# Fitting a nanobody to a TNase-like domain

A protein surface that mixes exposed strands with charged loops asks two things of a binder: to cover nonpolar side chains, and to offer hydrogen bonds to the polar groups it cuts off from water. Here that surface belongs to a TNase-like domain of Staphylococcal nuclease domain-containing protein 1 from Schizosaccharomyces pombe, and the binder is a 125-residue nanobody. All structures and binding outcomes come from prediction, not measurement.

Target sequence: RKLSVIIENVISGSRFRCFCPKENCYFMFACAGIRTPRTARNDQEKGEPFAEESLSLAKSLLQHDAQVEILSVDNNGCFLGDIYVNHDTNFALKLLSQGLAWCQGYASQSNVQYSQYHDTEAAAKEQKVGMWHD

Starting nanobody: EVQLLESGGGEVQPGGSLRLSCAASGFTFSSYNMSWYRQAPGKQREWVSTITKRGITFYAESVKGRFTISRDNAKNTLYLQMSSLRAEDTAVYYCAKLRDLEDSDEGDGDVNLYWGQGTLVTVKP

Predicted complex (target, then binder):
């Protein structure tokens, strides 16, 4: 169920434009179950704190190849799901563990993976990392 | 000018089947991912299924195993084969051309640039 993709553009720490070579198609992808701080959309807008840190982490870990698992498509045509780097490393957990994302959205799905998201966020808060530093 | 014309809706008994078609014109059909959405009375429009330009398919959980999306690029036509229909499938079904990736932006308004007028599917109680 995983698709191999090339990350063509990193929009935020949790949103990417992906190319699937096997399908020869491009799509917008967002991580399910989390949010990252919003980046500035223009020079007149201030991004949220830690937006650039989340973005930088995404760029450093998702340079060329990644695996995505598509769970759904939203009403804007954005694919939603999980993205993996290296040896099945869930990228959302990396963001959460460094205090660069928070849990949101898809909690209505009773999924053990999303319980792990909440545990990881709680640990980051307790250790005061990233956006939780005070 | 992009045009999407849905057809094939109608009344059906529970457990029945219908096949929806969407005739597309005004764009290079084979170059775009295509989707079906539906809107039940009093509810917001919801995603049903997507097919990529090379044929990978995705389904909402509520329709998996009952609905099959397909496309015929030579005929510029998108299909939705519906089976085992239930009362909760009653809705207006819309064909959608998904936006260009450069036009798909977080926080933008309408991301699906082009919709048809829809075709009504009624599953009798």

Numbering is sequential along each chain, not by an antibody scheme. In the starting design, which is the first lead, framework residues meet the target from Ser72 to Asn75. Among the binder's variable loops, CDR2 reaches target Glu23 to Cys25, Ile70 and Phe79, while CDR3 lies against Tyr26 to Met28.

## The CDR2 face and its neighbours

The first candidate combines K53R, F58E and L101M and ranks far lower than the start. Binder Phe58 originally rests on target Ile70 and Phe79, where a carboxylate would plausibly be costly to bury. The new complex has no reliable geometry, however, and the other replacements also alter contacting residues.

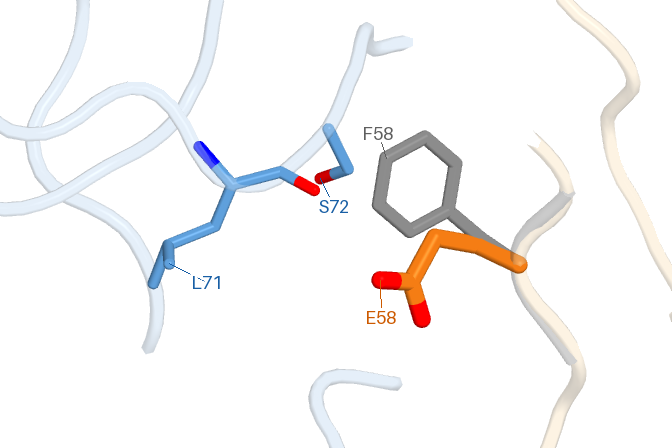
F58E near target Leu71 and Ser72, with the old binder laid onto the new pose, the old side chain gray, the new orange and the target blue. The close-ups each come from a single predicted structure, whose polar contacts are dashed; only those that persist from model to model count as bonds in the text.

With N33Y, T52H, I56N and S104I, predicted affinity is again far lower. In the current lead, Thr52 hydrogen-bonds to target Glu23 and Ile56 lies against it. Changing both may disturb that arrangement, though the new pose is too uncertain to tell.

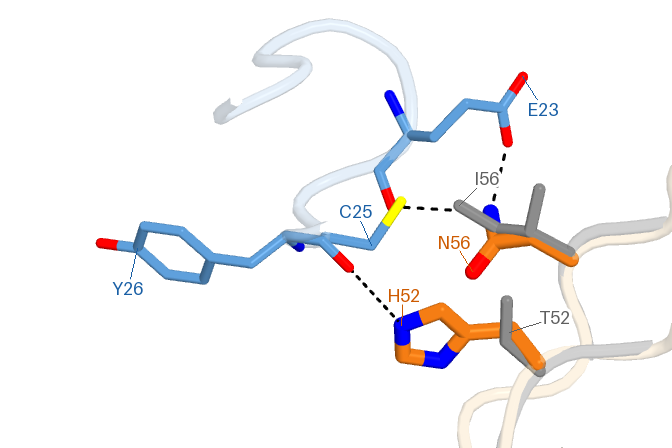
I56N and T52H near target Glu23, Cys25 and Tyr26, with the old binder superimposed.

K53L, D103A, G107D and V111T together score far below the current lead, with no dependable pose. Of the four original residues, only Lys53 is well engaged, bonding to the backbone of target Asn24 and touching Cys25. Leucine's side chain cannot donate that bond, which may be part of the cost.

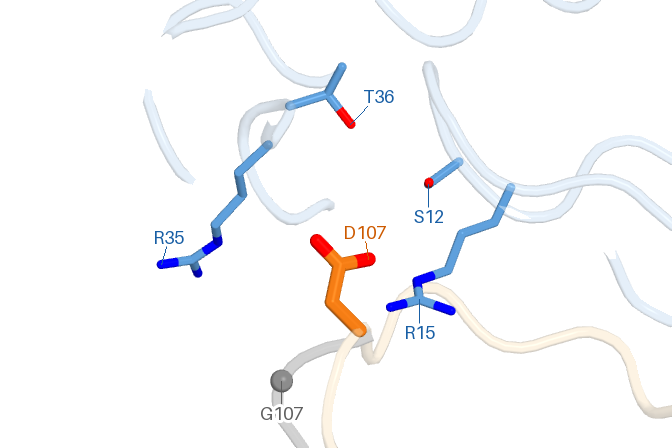
G107D near target Ser12, Arg15, Arg35 and Thr36, with the old binder superimposed.

The candidate carrying T50W, I56K and F58L ranks far worse. Binder Thr50 and Phe58 both contact target Phe79 beforehand, so enlarging one and shrinking the other may spoil their fit. No trustworthy new contacts are available to check this.

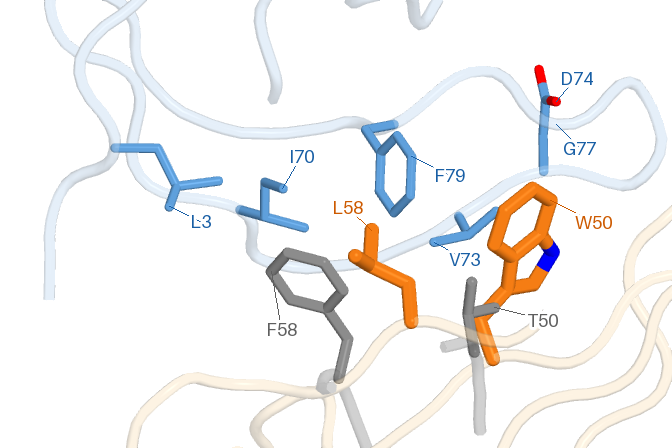
T50W and F58L among target Leu3, Ile70, Val73 and Phe79.

## CDR3 and the flanking loops

For R99G, S104D and V111T, the predicted effect is probably negative. Binder Asp104 sits against target Met28, which serine only grazed, while position 111 loses a faint contact with target Asn76. Position 99 has no steady partner either way. With packing also gained elsewhere, the contacts do not explain the result.

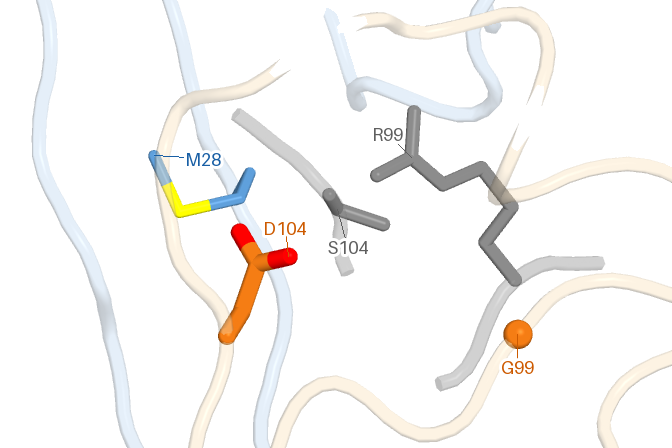
S104D and R99G with target Met28, the old binder laid onto the new pose.

N33K, R54Y and E106W give a far lower predicted affinity. In the current lead, Asn33 skims target Cys25, and the backbones of Arg54 and Glu106 bond to target Glu23 and Arg41 respectively. A new charge and two bulky rings may be hard to accommodate, but their placement is unresolved.

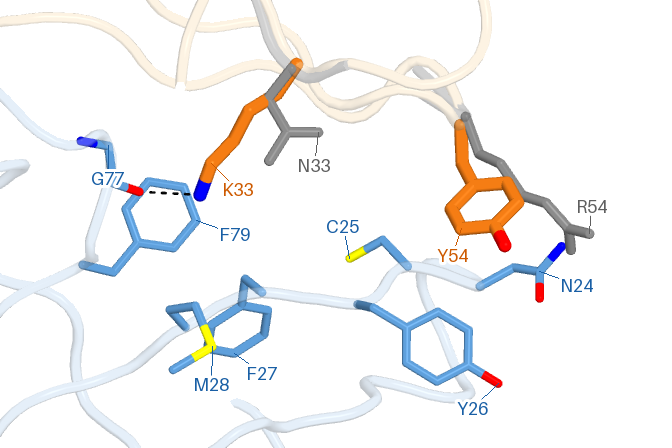
R54Y and N33K with target Asn24 to Met28 and Phe79, the old binder superimposed.

N33L, I56L and G107E together rank far higher, and this candidate becomes the current lead. Binder Leu33 now covers target Cys25 and Phe79, and Leu56 reaches target Arg1 and Leu3 as well as Glu23. Binder Glu107 makes only glancing contacts. Exchanging a polar amide for hydrocarbon beside nonpolar residues is a plausible source of the gain, although no replacement is isolated.

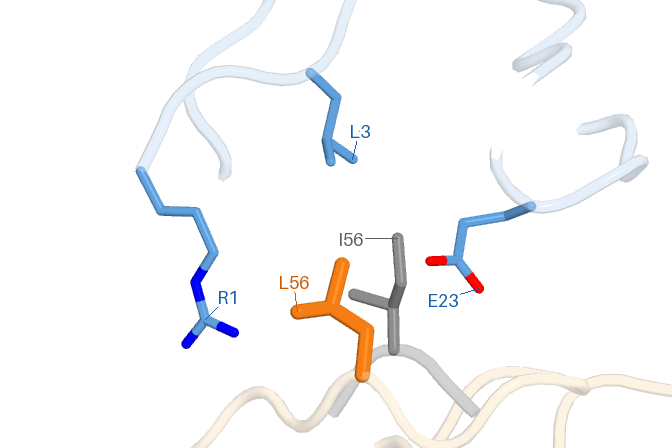
I56L beside target Arg1, Leu3 and Glu23.

Adding R54W, L101F and G109Y yields a candidate that scores far below the current lead. Binder position 54 gives up its bond to the backbone of target Lys22 and meets Asn24 and Cys25. Position 101 trades target Arg17 for Gly77, and binder Tyr109 reaches target Arg15, Asn76 and Cys78. Meanwhile the pose shifts, and binder Leu33 leaves Cys25 and Phe79. The large rings seem to win local contacts at the expense of the overall fit.

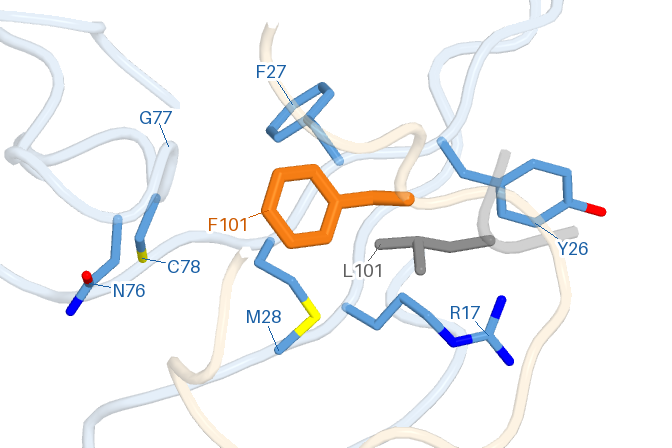
L101F among target Arg17, Phe27, Met28 and Gly77.

The combination L33F, L56I, E107D and V111T ranks slightly better and is carried forward. Binder Phe33 keeps target Cys25 and Phe79 and adds Glu23. Binder Lys53 and Arg54 gain hydrogen bonds to Glu23, although Arg54 loses its bond to target Lys22. The restored Ile56 makes lighter contact, Asp107 has no steady partner, and Thr111 just brushes target Asn75 and Asn76. These trades may explain the small margin.

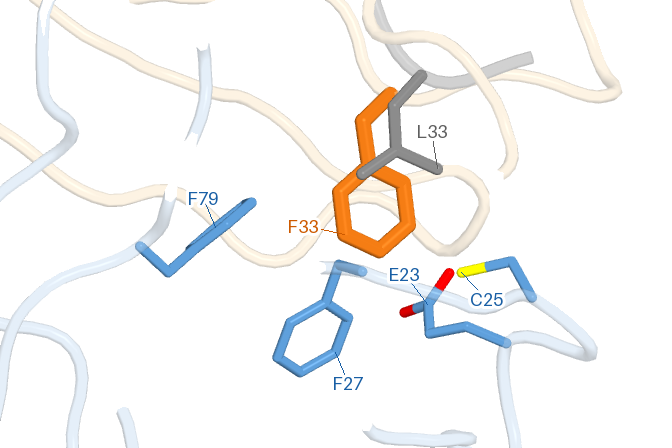
L33F with target Glu23, Cys25, Phe27 and Phe79.

## The middle of CDR3

On its own, D110I has a negative predicted effect. The aspartate has no steady target contact, and isoleucine merely grazes target Asn76. Elsewhere, despite some gains, binder Lys53 and Asp100 lose bonds to the target backbone, and Leu101 leaves target Met28. The aspartate may therefore matter indirectly, through loop shape or solvation.

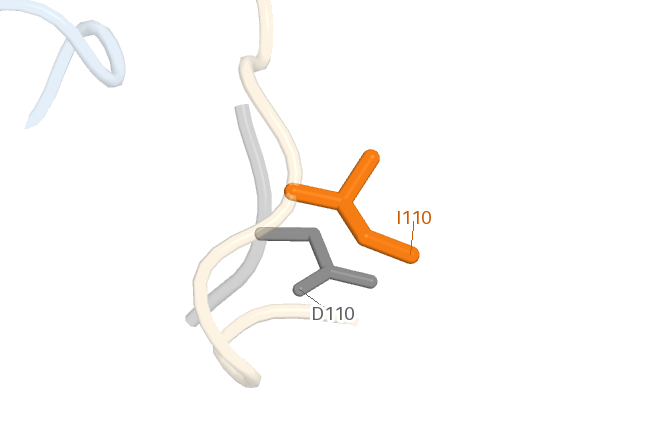
D110I, with no target residue close enough to draw.

G109N ranks about level with the current lead and is not kept. Where glycine has no lasting contact, asparagine skims target Asn76. The binder gains a few contacts elsewhere but loses the bond from Asp100 to the backbone of target Tyr26, apparently an even exchange.

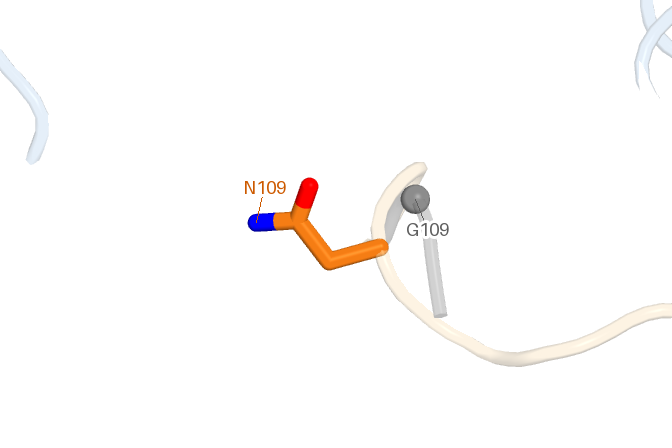
G109N, with no target residue within drawing range.

Predicted affinity is lower with D100S, E102S and G109P. Binder Ser100 lacks the aspartate's bond to target Tyr26, and Ser102 loses both the glutamate's packing there and its backbone bond to target Arg17. Binder Pro109 finds no steady partner. Shorter side chains and a more restricted backbone could each contribute.

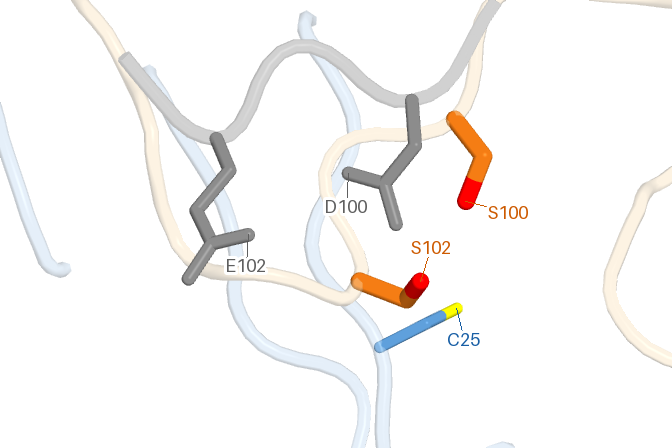
E102S and D100S with target Cys25, the old binder superimposed.

## Loop positions along the target's strands

F33V, T52D, L101I and T111Y together rank far lower. The current lead's Phe33 spans target Glu23, Cys25 and Phe79, and its Thr52 bonds to Glu23. Valine offers less surface, and aspartate would bring a negative charge beside that glutamate. Both explanations are tentative, since the candidate cannot be placed reliably.

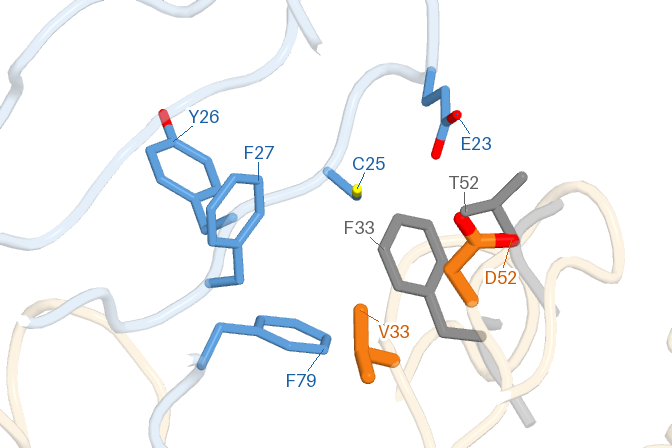
F33V and T52D near target Glu23, Cys25, Phe27 and Phe79.

The single replacement L98W scores above the current lead and takes its place. Binder Leu98 contacts target Gly77 and Phe79; tryptophan keeps both and extends to Val73. Binder Phe58 also gains contact with Phe79, and Leu101 with target Tyr26. Here the credit belongs to one replacement, probably because a broad, flat indole covers this nonpolar stretch more fully.

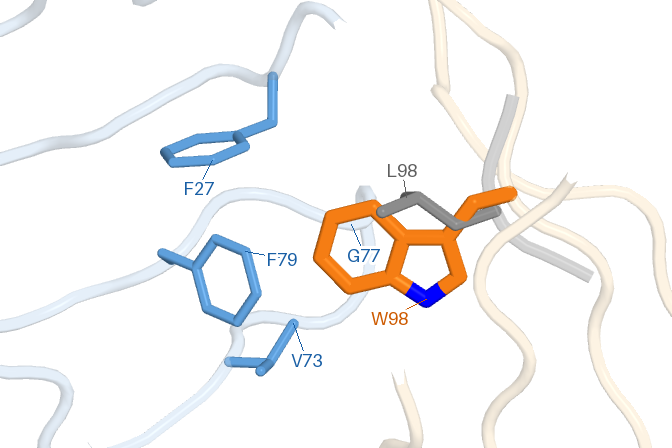
L98W with target Phe27, Val73, Gly77 and Phe79.

K53N, R54E and N112L leave predicted affinity essentially unchanged, so the current lead stays. The binder's backbone bonds persist, from positions 53 and 54 to target Glu23 and from 112 to target Asn76. Several side-chain bonds disappear and binder Glu54 sits near the like-charged Glu23, while Leu112 picks up target Met28. Bonding through the backbone may explain this tolerance.

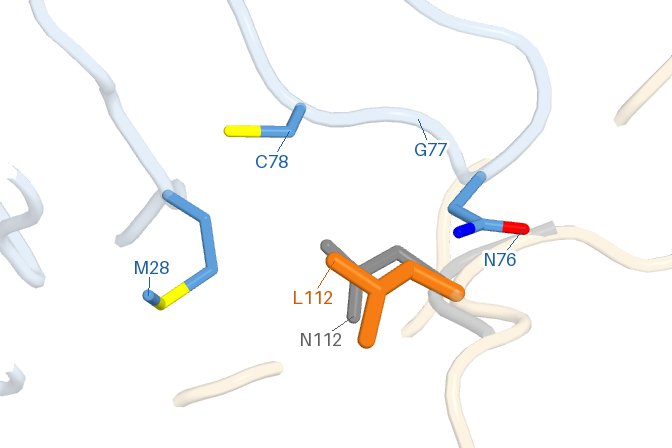
N112L beside target Met28, Asn76, Gly77 and Cys78.

A candidate with F33I, W98L and N112P ranks worse. Binder Ile33 retains target Phe79 but loses Glu23, Cys25 and Phe27, and Leu98 no longer reaches target Val73. Binder Pro112, which has neither a backbone NH nor a side-chain amide, loses the bonds to target Asn76 and Gly77. Reduced packing and lost hydrogen bonds may share the blame.

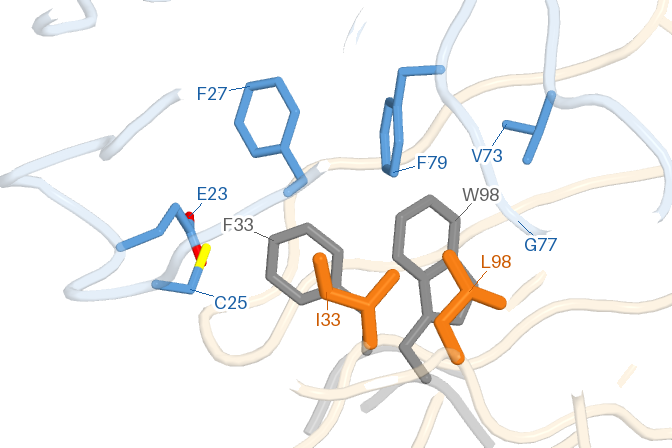
W98L and F33I with target Glu23, Cys25, Phe27, Val73 and Phe79.

## The whole interface

The best design overall is the L98W candidate. It differs from the start by N33F, L98W, G107D and V111T, ranks far higher, and has a confidently predicted interface.

Final nanobody: EVQLLESGGGEVQPGGSLRLSCAASGFTFSSYFMSWYRQAPGKQREWVSTITKRGITFYAESVKGRFTISRDNAKNTLYLQMSSLRAEDTAVYYCAKWRDLEDSDEDDGDTNLYWGQGTLVTVKP

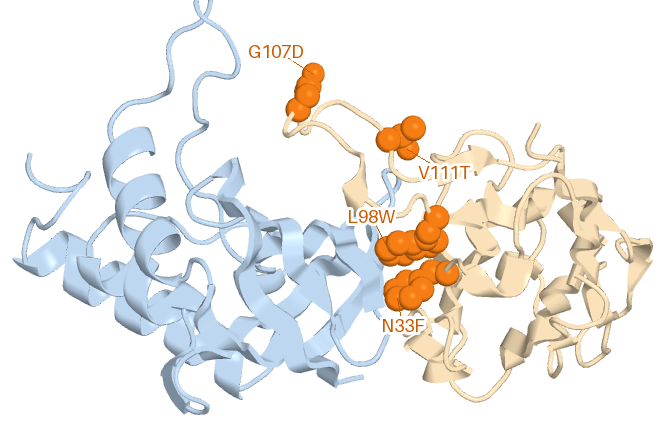
The final complex, with the target pale blue, the binder pale orange and side chains that differ from the start as orange spheres.

The predictions favor broad hydrophobic side chains around target Phe79. Binder Phe33, Phe58 and Trp98 all meet it, and between them also cover target Cys25, Phe27, Ile70 and Val73. Only tryptophan at 98 is supported by an isolated replacement. Nearby, binder Leu101 lies along target Tyr26 to Met28.

Around this core, the favored designs keep polar contacts. Binder Thr52 offers a small hydroxyl side chain beside target Glu23, which the backbone at 53 and 54 also engages. Binder Tyr37, Arg45 and Asn112 hydrogen-bond along target Asp74 to Gly77, and in the final design Asp108 forms a salt bridge with target Arg15.

The predictions disfavor isoleucine in place of binder Asp110. With less certainty, because the replacements come in groups, they also argue against shrinking Phe33 to valine or isoleucine, putting acids at 52 or 58, shortening Asp100 and Glu102, placing proline at 112, and adding several bulky rings around the rim at once.